Side-chain edits in a minibinder for a bacterial DUF3764 domain-containing protein

The target is a bacterial DUF3764 domain-containing protein, possibly a single domain of it: MTETTVLDFRLSNSFEEYRDHMNAPEQQAMFAQMGVSTFYIGVCKDDPTRATVMFQGPENVLHDVFINPETKPVVEASGHVYDGTVITRWLA

The starting minibinder has this sequence: DPLLDPKDEKSYLYYLILARIVIRYLERRRRERGGLTEEEEEIERRMERLYRRLLRAYERRRAQ

Folding the sequences together gives this model.
């Protein structure tokens, strides 16, 4: 069963910097090695400090890696402000 | 192969740390559930292989 994980969060950098980090070939290859892919990366039209990313992959993997506290500095290297991230999970 | 030769030391460490987080997560999940799915097993094999290759490349870079 495939799980979609949607993250809504604040940016500590510009969306352009965040997007470039996320689209870097190395970062995309790492997601692929984890069995996940991004299919949406966007910024809030009304608030450029807010972003949304949507991941698709096997059940639990992205979510459980994300909520591990050790992941916080890795996530924040992208400009994604870890604290206050809203997570929603969807099955298909 | 973008992950096999990151361009600087910071990139090696970033991907080593992330790979280790994934490996430890899958180890815990195996213990908690008494096993992994086929897809989780494949991810574990890929992460362990990636971790070893990145670590060797990092060590070679430092020895130069």
């Amino acid at each position: 069963m495939t799980e979609t994980t949607v993250l809504d969060f604040r940016l500590s950098n510009s969306f352009e910097e965040y997007r470039d980090h996320m689209n870097a070939p190395e970062q995309q290859a790492m997601f692929a090695q984890m069995g996940v892919s991004t299919f949406y990366i966007g910024v809030c039209k009304d608030d450029p400090t807010r972003a949304t990313v949507m991941f698709q992959g096997p059940e639990n993997v992205l979510h459980d890696v994300f909520i591990n506290p050790e992941t916080k500095p890795v996530v924040e290297a992208s400009g994604h402000v870890y604290d206050g991230t809203v997570i929603t999970r969807w099955l298909a | 192969d973008p992950l096999l030769d990151p361009k600087d030391e910071k990139s090696y460490l970033y991907y080593l740390i992330l790979a280790r987080i994934v490996i430890r997560y899958l180890e815990r999940r195996r213990r908690e559930r008494g096993g992994l799915t086929e897809e989780e097993e494949e991810i574990e094999r890929r992460m362990e292989r990636l971790y070893r290759r990145l670590l060797r490349a990092y060590e070679r870079r430092r020895a130069q």

All structures and binding changes described here are computed predictions, not measurements.

The first mutant carries the binder edits A19Y and R29E, and its predicted binding is much weaker. R29, on the binder's first helix, forms a salt bridge with target D64, whereas glutamate puts a negative charge beside that aspartate. Repulsion is a likely cause, although the bulk of Y19 against target M30 may contribute. The starting sequence remains the working design.

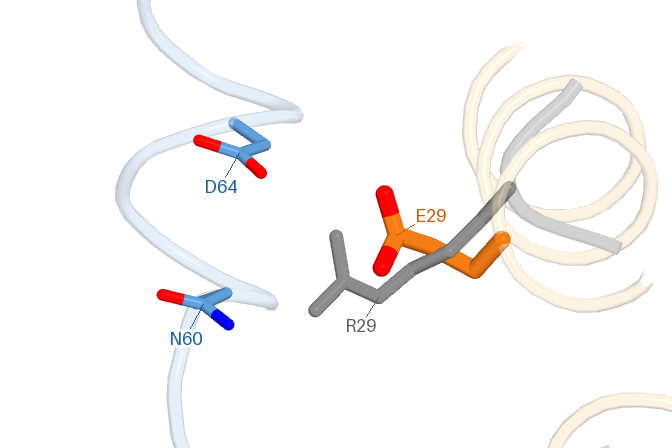
R29E near target N60 and D64, with the old side chain in gray, the new one in orange and target residues in blue. Throughout, dashed lines are the polar contacts of just the one model drawn; some don't hold up in repeat predictions, and the text doesn't count them.

L3Y with Y15V gives a far poorer predicted binder. L3, in the binder's opening loop, and Y15, on the first helix, both rest against target E26 and M30, and Y15 hydrogen-bonds to the backbone of target Q27. The mutant cannot be placed reliably, perhaps because enlarging one residue while shrinking the other spoils their shared fit.

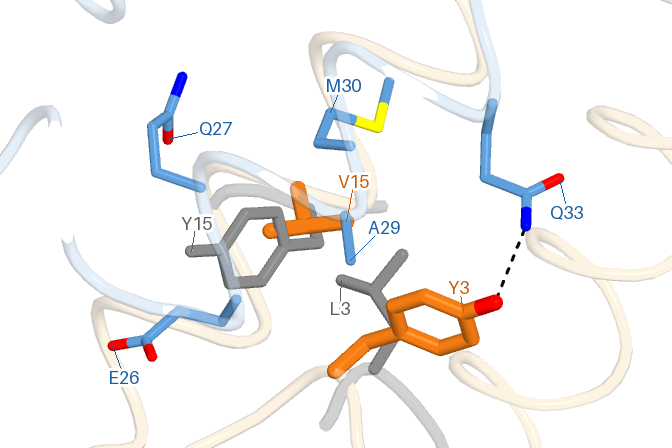
L3Y and Y15V with target E26, Q27, A29 and M30.

E40D, I43A and R46Q, all on the second helix, together score far below the working design. E40 only grazes the target, but I43 lies against target M34 and G35, and R46 hydrogen-bonds to the backbone of target Q33. Shorter side chains may not reach these partners, though the mutant's position is too uncertain to tell.

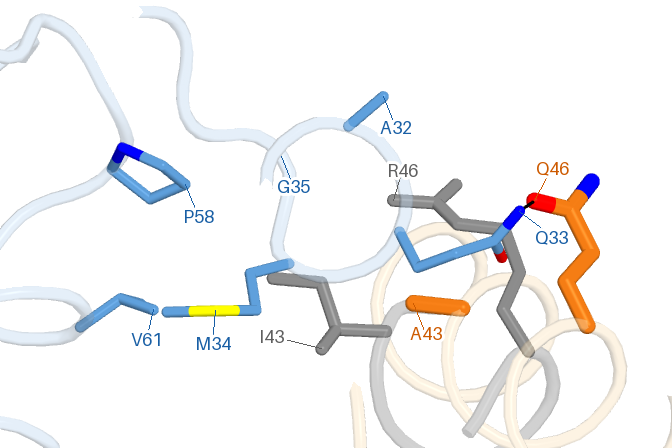
I43A and R46Q beside target Q33, M34 and G35.

Combining A19H, R46Q and M47T is expected to hurt binding greatly. H19 and T47 both form hydrogen bonds to target Q33, but the bond from R46 disappears, as does the packing of M47 against target M30 and M34. New polar contacts seem a poor exchange for covering these nonpolar methionines.

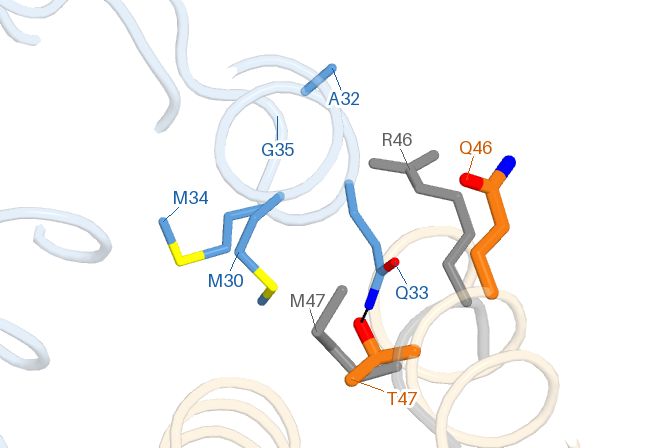
M47T and R46Q with target M30, Q33 and M34.

With Y25T and I43F, predicted binding is much weaker. Y25 lays its ring across target V61, D64 and V65 and hydrogen-bonds to D64. Threonine still touches target D64 and bonds to target N68, but leaves both valines. F43 reaches target V61 in place of G35, apparently without making up for the missing tyrosine.

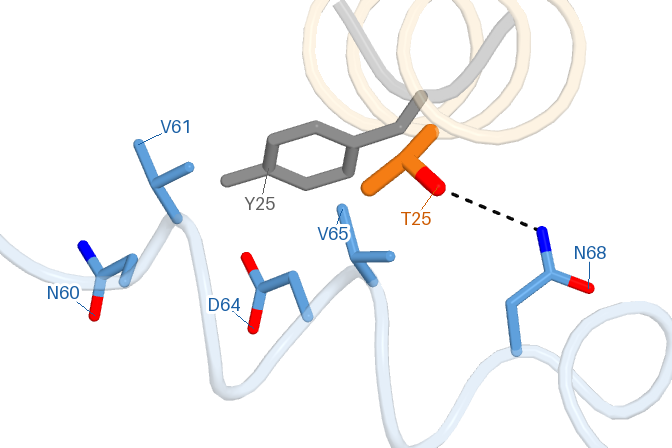
Y25T among target V61, D64, V65 and N68.

The mutant with V22R, R28M and I43T is a far poorer predicted binder. V22 and I43 both contact target M34, while R28 merely brushes target N68. No dependable bound arrangement emerges, and a charge and a hydroxyl are plausibly unwelcome around the methionine.

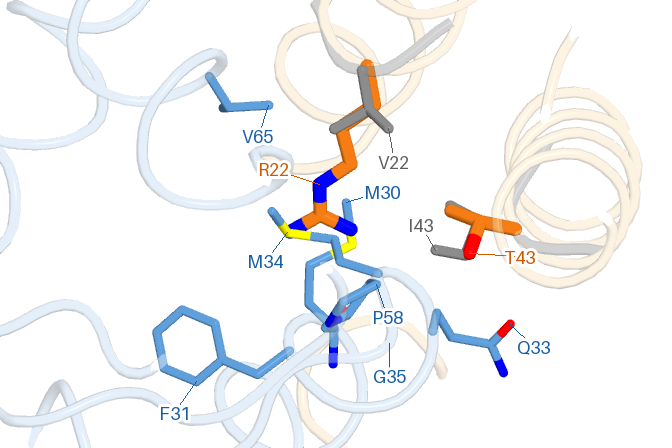
I43T and V22R, overlaid on the working design's pose, near target M30, M34 and V65.

P2E with R46Q scores far below the working design. P2 normally sits against target P25 and E26, where glutamate could meet a like charge, but the mutant's placement is unreliable. Every mutant containing R46Q fares badly, which suggests that arginine's bond to target Q33 matters, although that edit is never made alone.

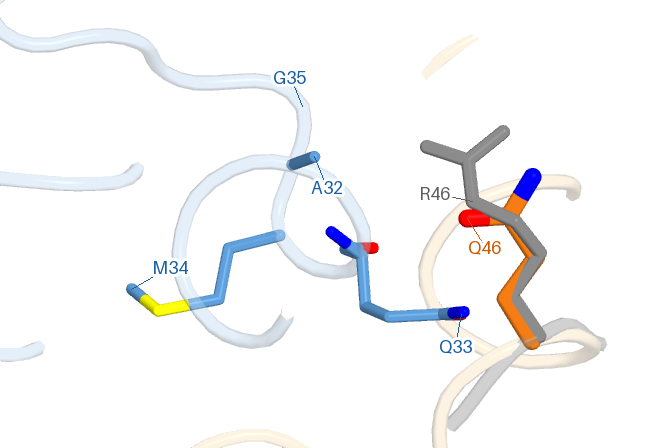
R46Q beside target A32, Q33, M34 and G35.

L3M and V22A together are expected to hurt binding severely. Both edits preserve nonpolar character, yet the prediction finds no convincing way to seat the binder. Alanine may be too short to replace V22 against target M34, or methionine may fit less well than L3 beside target A29 and M30.

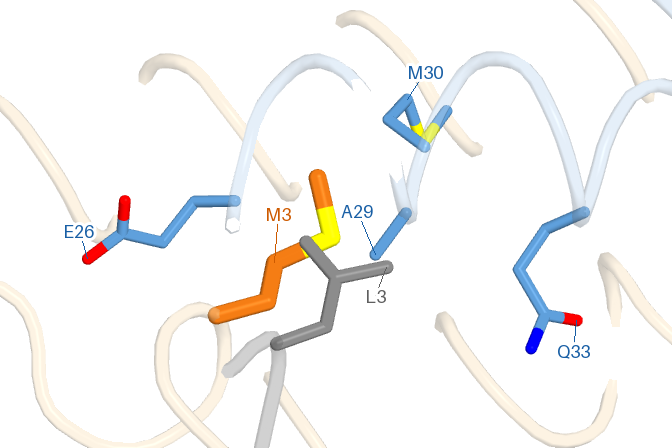
L3M, overlaid on the working design's pose, with target E26, A29 and M30.

Predicted binding is also much weaker with L18W, V22I and I43V. W18 keeps leucine's partners, target M30 and V74, and I22 touches target M30 as well as M34. However, V43 withdraws from target M34 and G35, and binder Y25 loses its hydrogen bond. Added bulk in the middle may prop apart the neighboring surfaces.

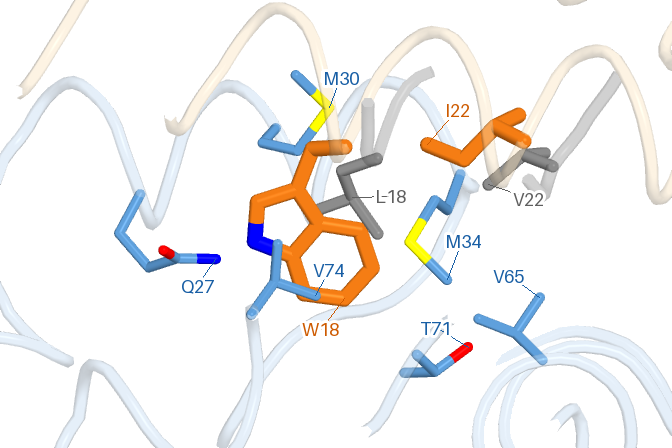
L18W and V22I among target M30, M34, V65 and V74.

I17M, A19F and I21V make a far poorer predicted binder. Each new residue gains packing: M17 on target P73 and V74, F19 on target M30, and V21 on target T71. Meanwhile, binder Y15, I43 and M47 lose target M30, G35 and M34, respectively. The new contacts may displace more useful ones.

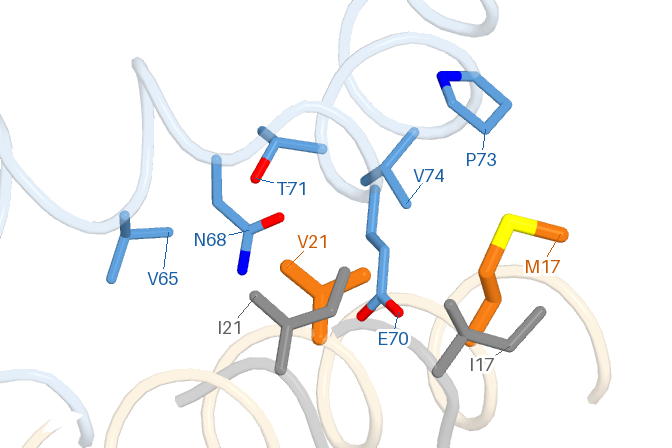
I21V and I17M near target E70, T71, P73 and V74.

The combination of Y25F, R29N and R46Y scores far below the working design. It removes the hydroxyl and the positive charge that engage target D64, along with the arginine that bonds to target Q33. Losing these polar anchors together could explain why the mutant has no well-defined position on the target.

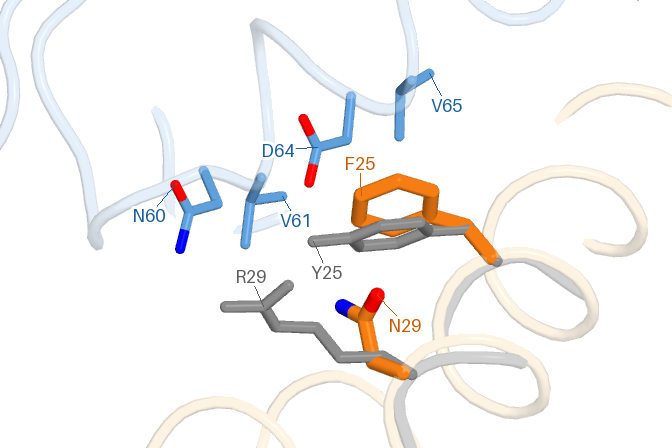
Y25F and R29N, overlaid on the working design's pose, with target N60, V61, D64 and V65.

E39N with E40S makes predicted binding much weaker. On the second helix, E39 leans on target P58 and E40 skims target E59. Neither replacement holds a steady contact, and binder I43 loses target G35. These small changes do not readily explain so large a drop, though asparagine and serine also favor helices less than glutamate does.

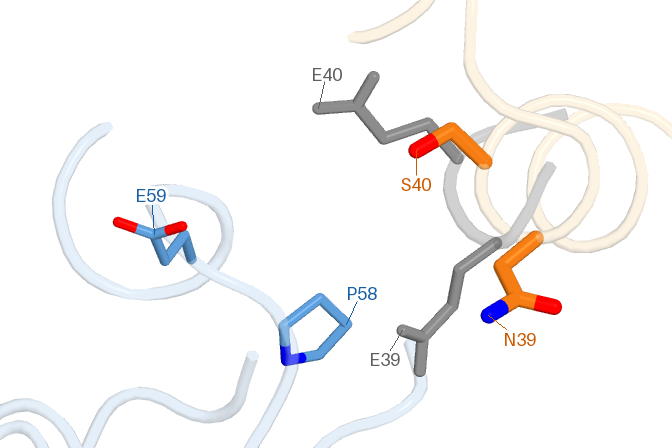
E39N and E40S beside target P58 and E59.

Y14N with I17A gives a better predicted binder and becomes the working design. Y14 contacts target H21, Q27, V74 and A77, while asparagine only grazes the surface, and position 17 stays marginal. Binder Y15 loses its hydrogen bond, but farther along the helix L18 gains target M34, I21 gains target T71 and V22 gains target V65. The smaller pair may let the first helix settle more snugly.

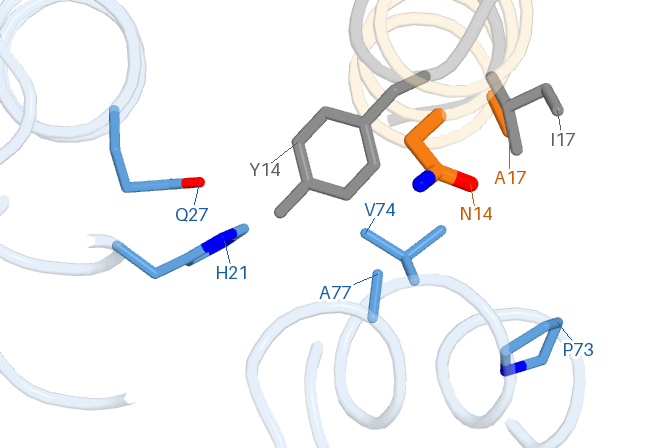
Y14N and I17A with target H21, Q27, P73, V74 and A77.

Adding L3E, R33K and M47L leaves predicted binding about the same, so these edits are not kept. E3 gives up target A29 and M30, but binder L4 takes over both. L47 retains target Q33 and M34 while losing M30, and position 33 of the binder makes no lasting contact either way. The loop seems able to substitute one nonpolar residue for its neighbor.

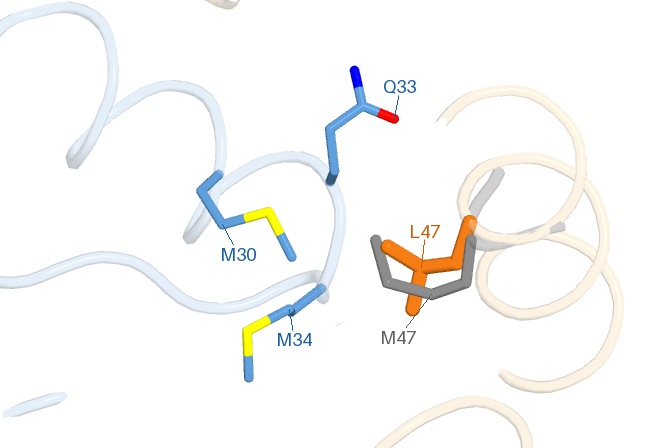
M47L beside target M30, Q33 and M34.

L3W, A19R and E39L are together expected to hurt binding greatly. L3 and A19 lie near target M30, where a large ring and a charged chain may be hard to accommodate, and the third edit alters the contact with target P58. The modelled complex is too uncertain to show which matters.

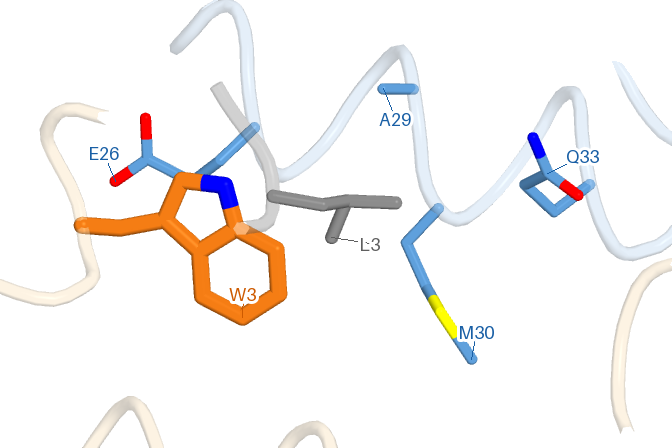
L3W, overlaid on the working design's pose, near target E26, A29, M30 and Q33.

With L3E, L4V and Y15F, predicted binding is stronger, and all three edits enter the working design. V4 covers target A29 and M30 in place of L3. F15 keeps the ring's contacts with target E26, Q27 and M30, and the hydroxyl was probably dispensable once its residue no longer made a hydrogen bond. The gain cannot be assigned to any one edit.

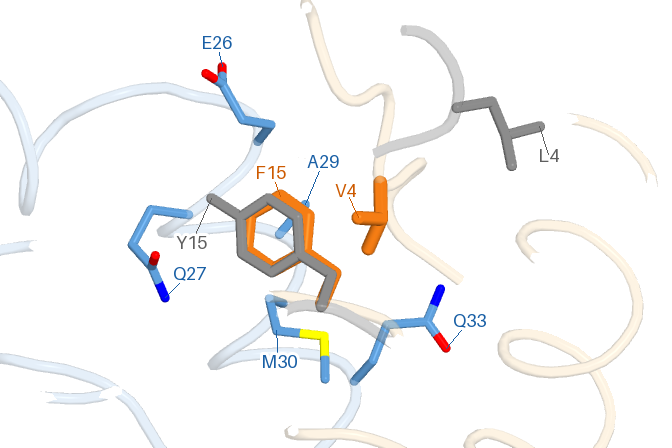
Y15F and L4V with target E26, Q27, A29 and M30.

The mutant with F15I, L18F and L50A scores below the working design. F18 adds target F31 to leucine's contacts, and A50 still touches target M30. However, I15 loses target Q27, and binder I21 and I43 lose target T71 and G35. Moving the aromatic bulk from position 15 to 18 may disturb how the helices sit.

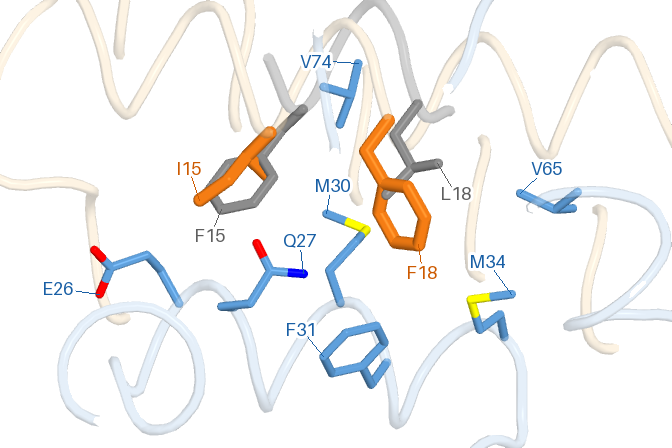
L18F and F15I among target Q27, M30, F31, M34 and V74.

D1L with D5V is expected to help binding, and both edits are carried forward. D1 hardly reaches target Q33, whereas leucine lies against both A32 and Q33. Position 5 stays at the fringe of target E26, and binder R29 regains a contact with target N60. Better packing and less negative charge near target E26 are both plausible contributors.

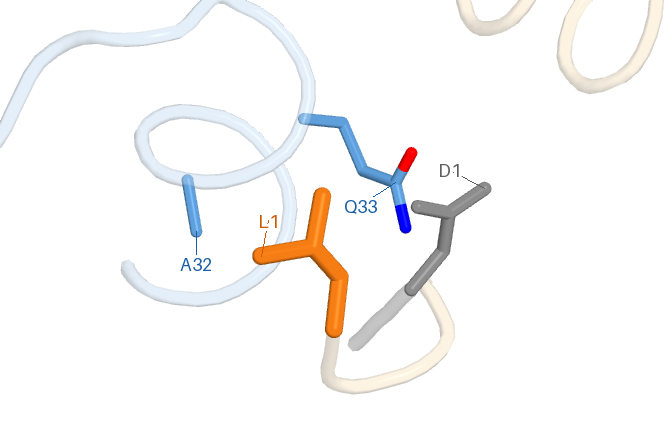
D1L beside target A32 and Q33.

The best design overall carries D1L, L3E, L4V, D5V, Y14N, Y15F and I17A. It is a far better predicted binder than the start, and its interface is modelled with confidence.

Its sequence is: LPEVVPKDEKSYLNFLALARIVIRYLERRRRERGGLTEEEEEIERRMERLYRRLLRAYERRRAQ

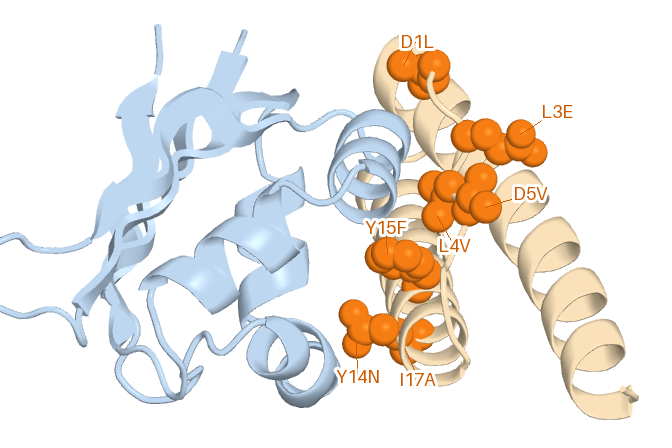
The whole final complex, with the target in pale blue, the binder in pale orange and side chains that differ from the start as orange spheres.

For this target, the predictions favor a closely fitted nonpolar surface over M30 and M34 and the nearby V65 and V74. The binder supplies it with an aromatic ring at position 15 and moderately sized hydrophobic side chains at 18, 22, 43, 47 and 50, flanked by I21 against target E70 and T71. Smaller residues at binder positions 14 and 17 are favored as a pair, as is a loop that presents nonpolar residues at 1, 2 and 4 to the target helix around A29 to Q33.

Around this center, the favored designs keep Y25 hydrogen-bonded to target D64, R29 beside target N60, E39 against target P58 and R46 bonded to the backbone of target Q33. The predictions disfavor mutants that add bulk at binder positions 18 or 19, shrink 22, 25 or 43, bring charged or polar groups against the target methionines, or place an acid next to target D64. Because every mutant combines edits, these preferences for individual positions remain inferences.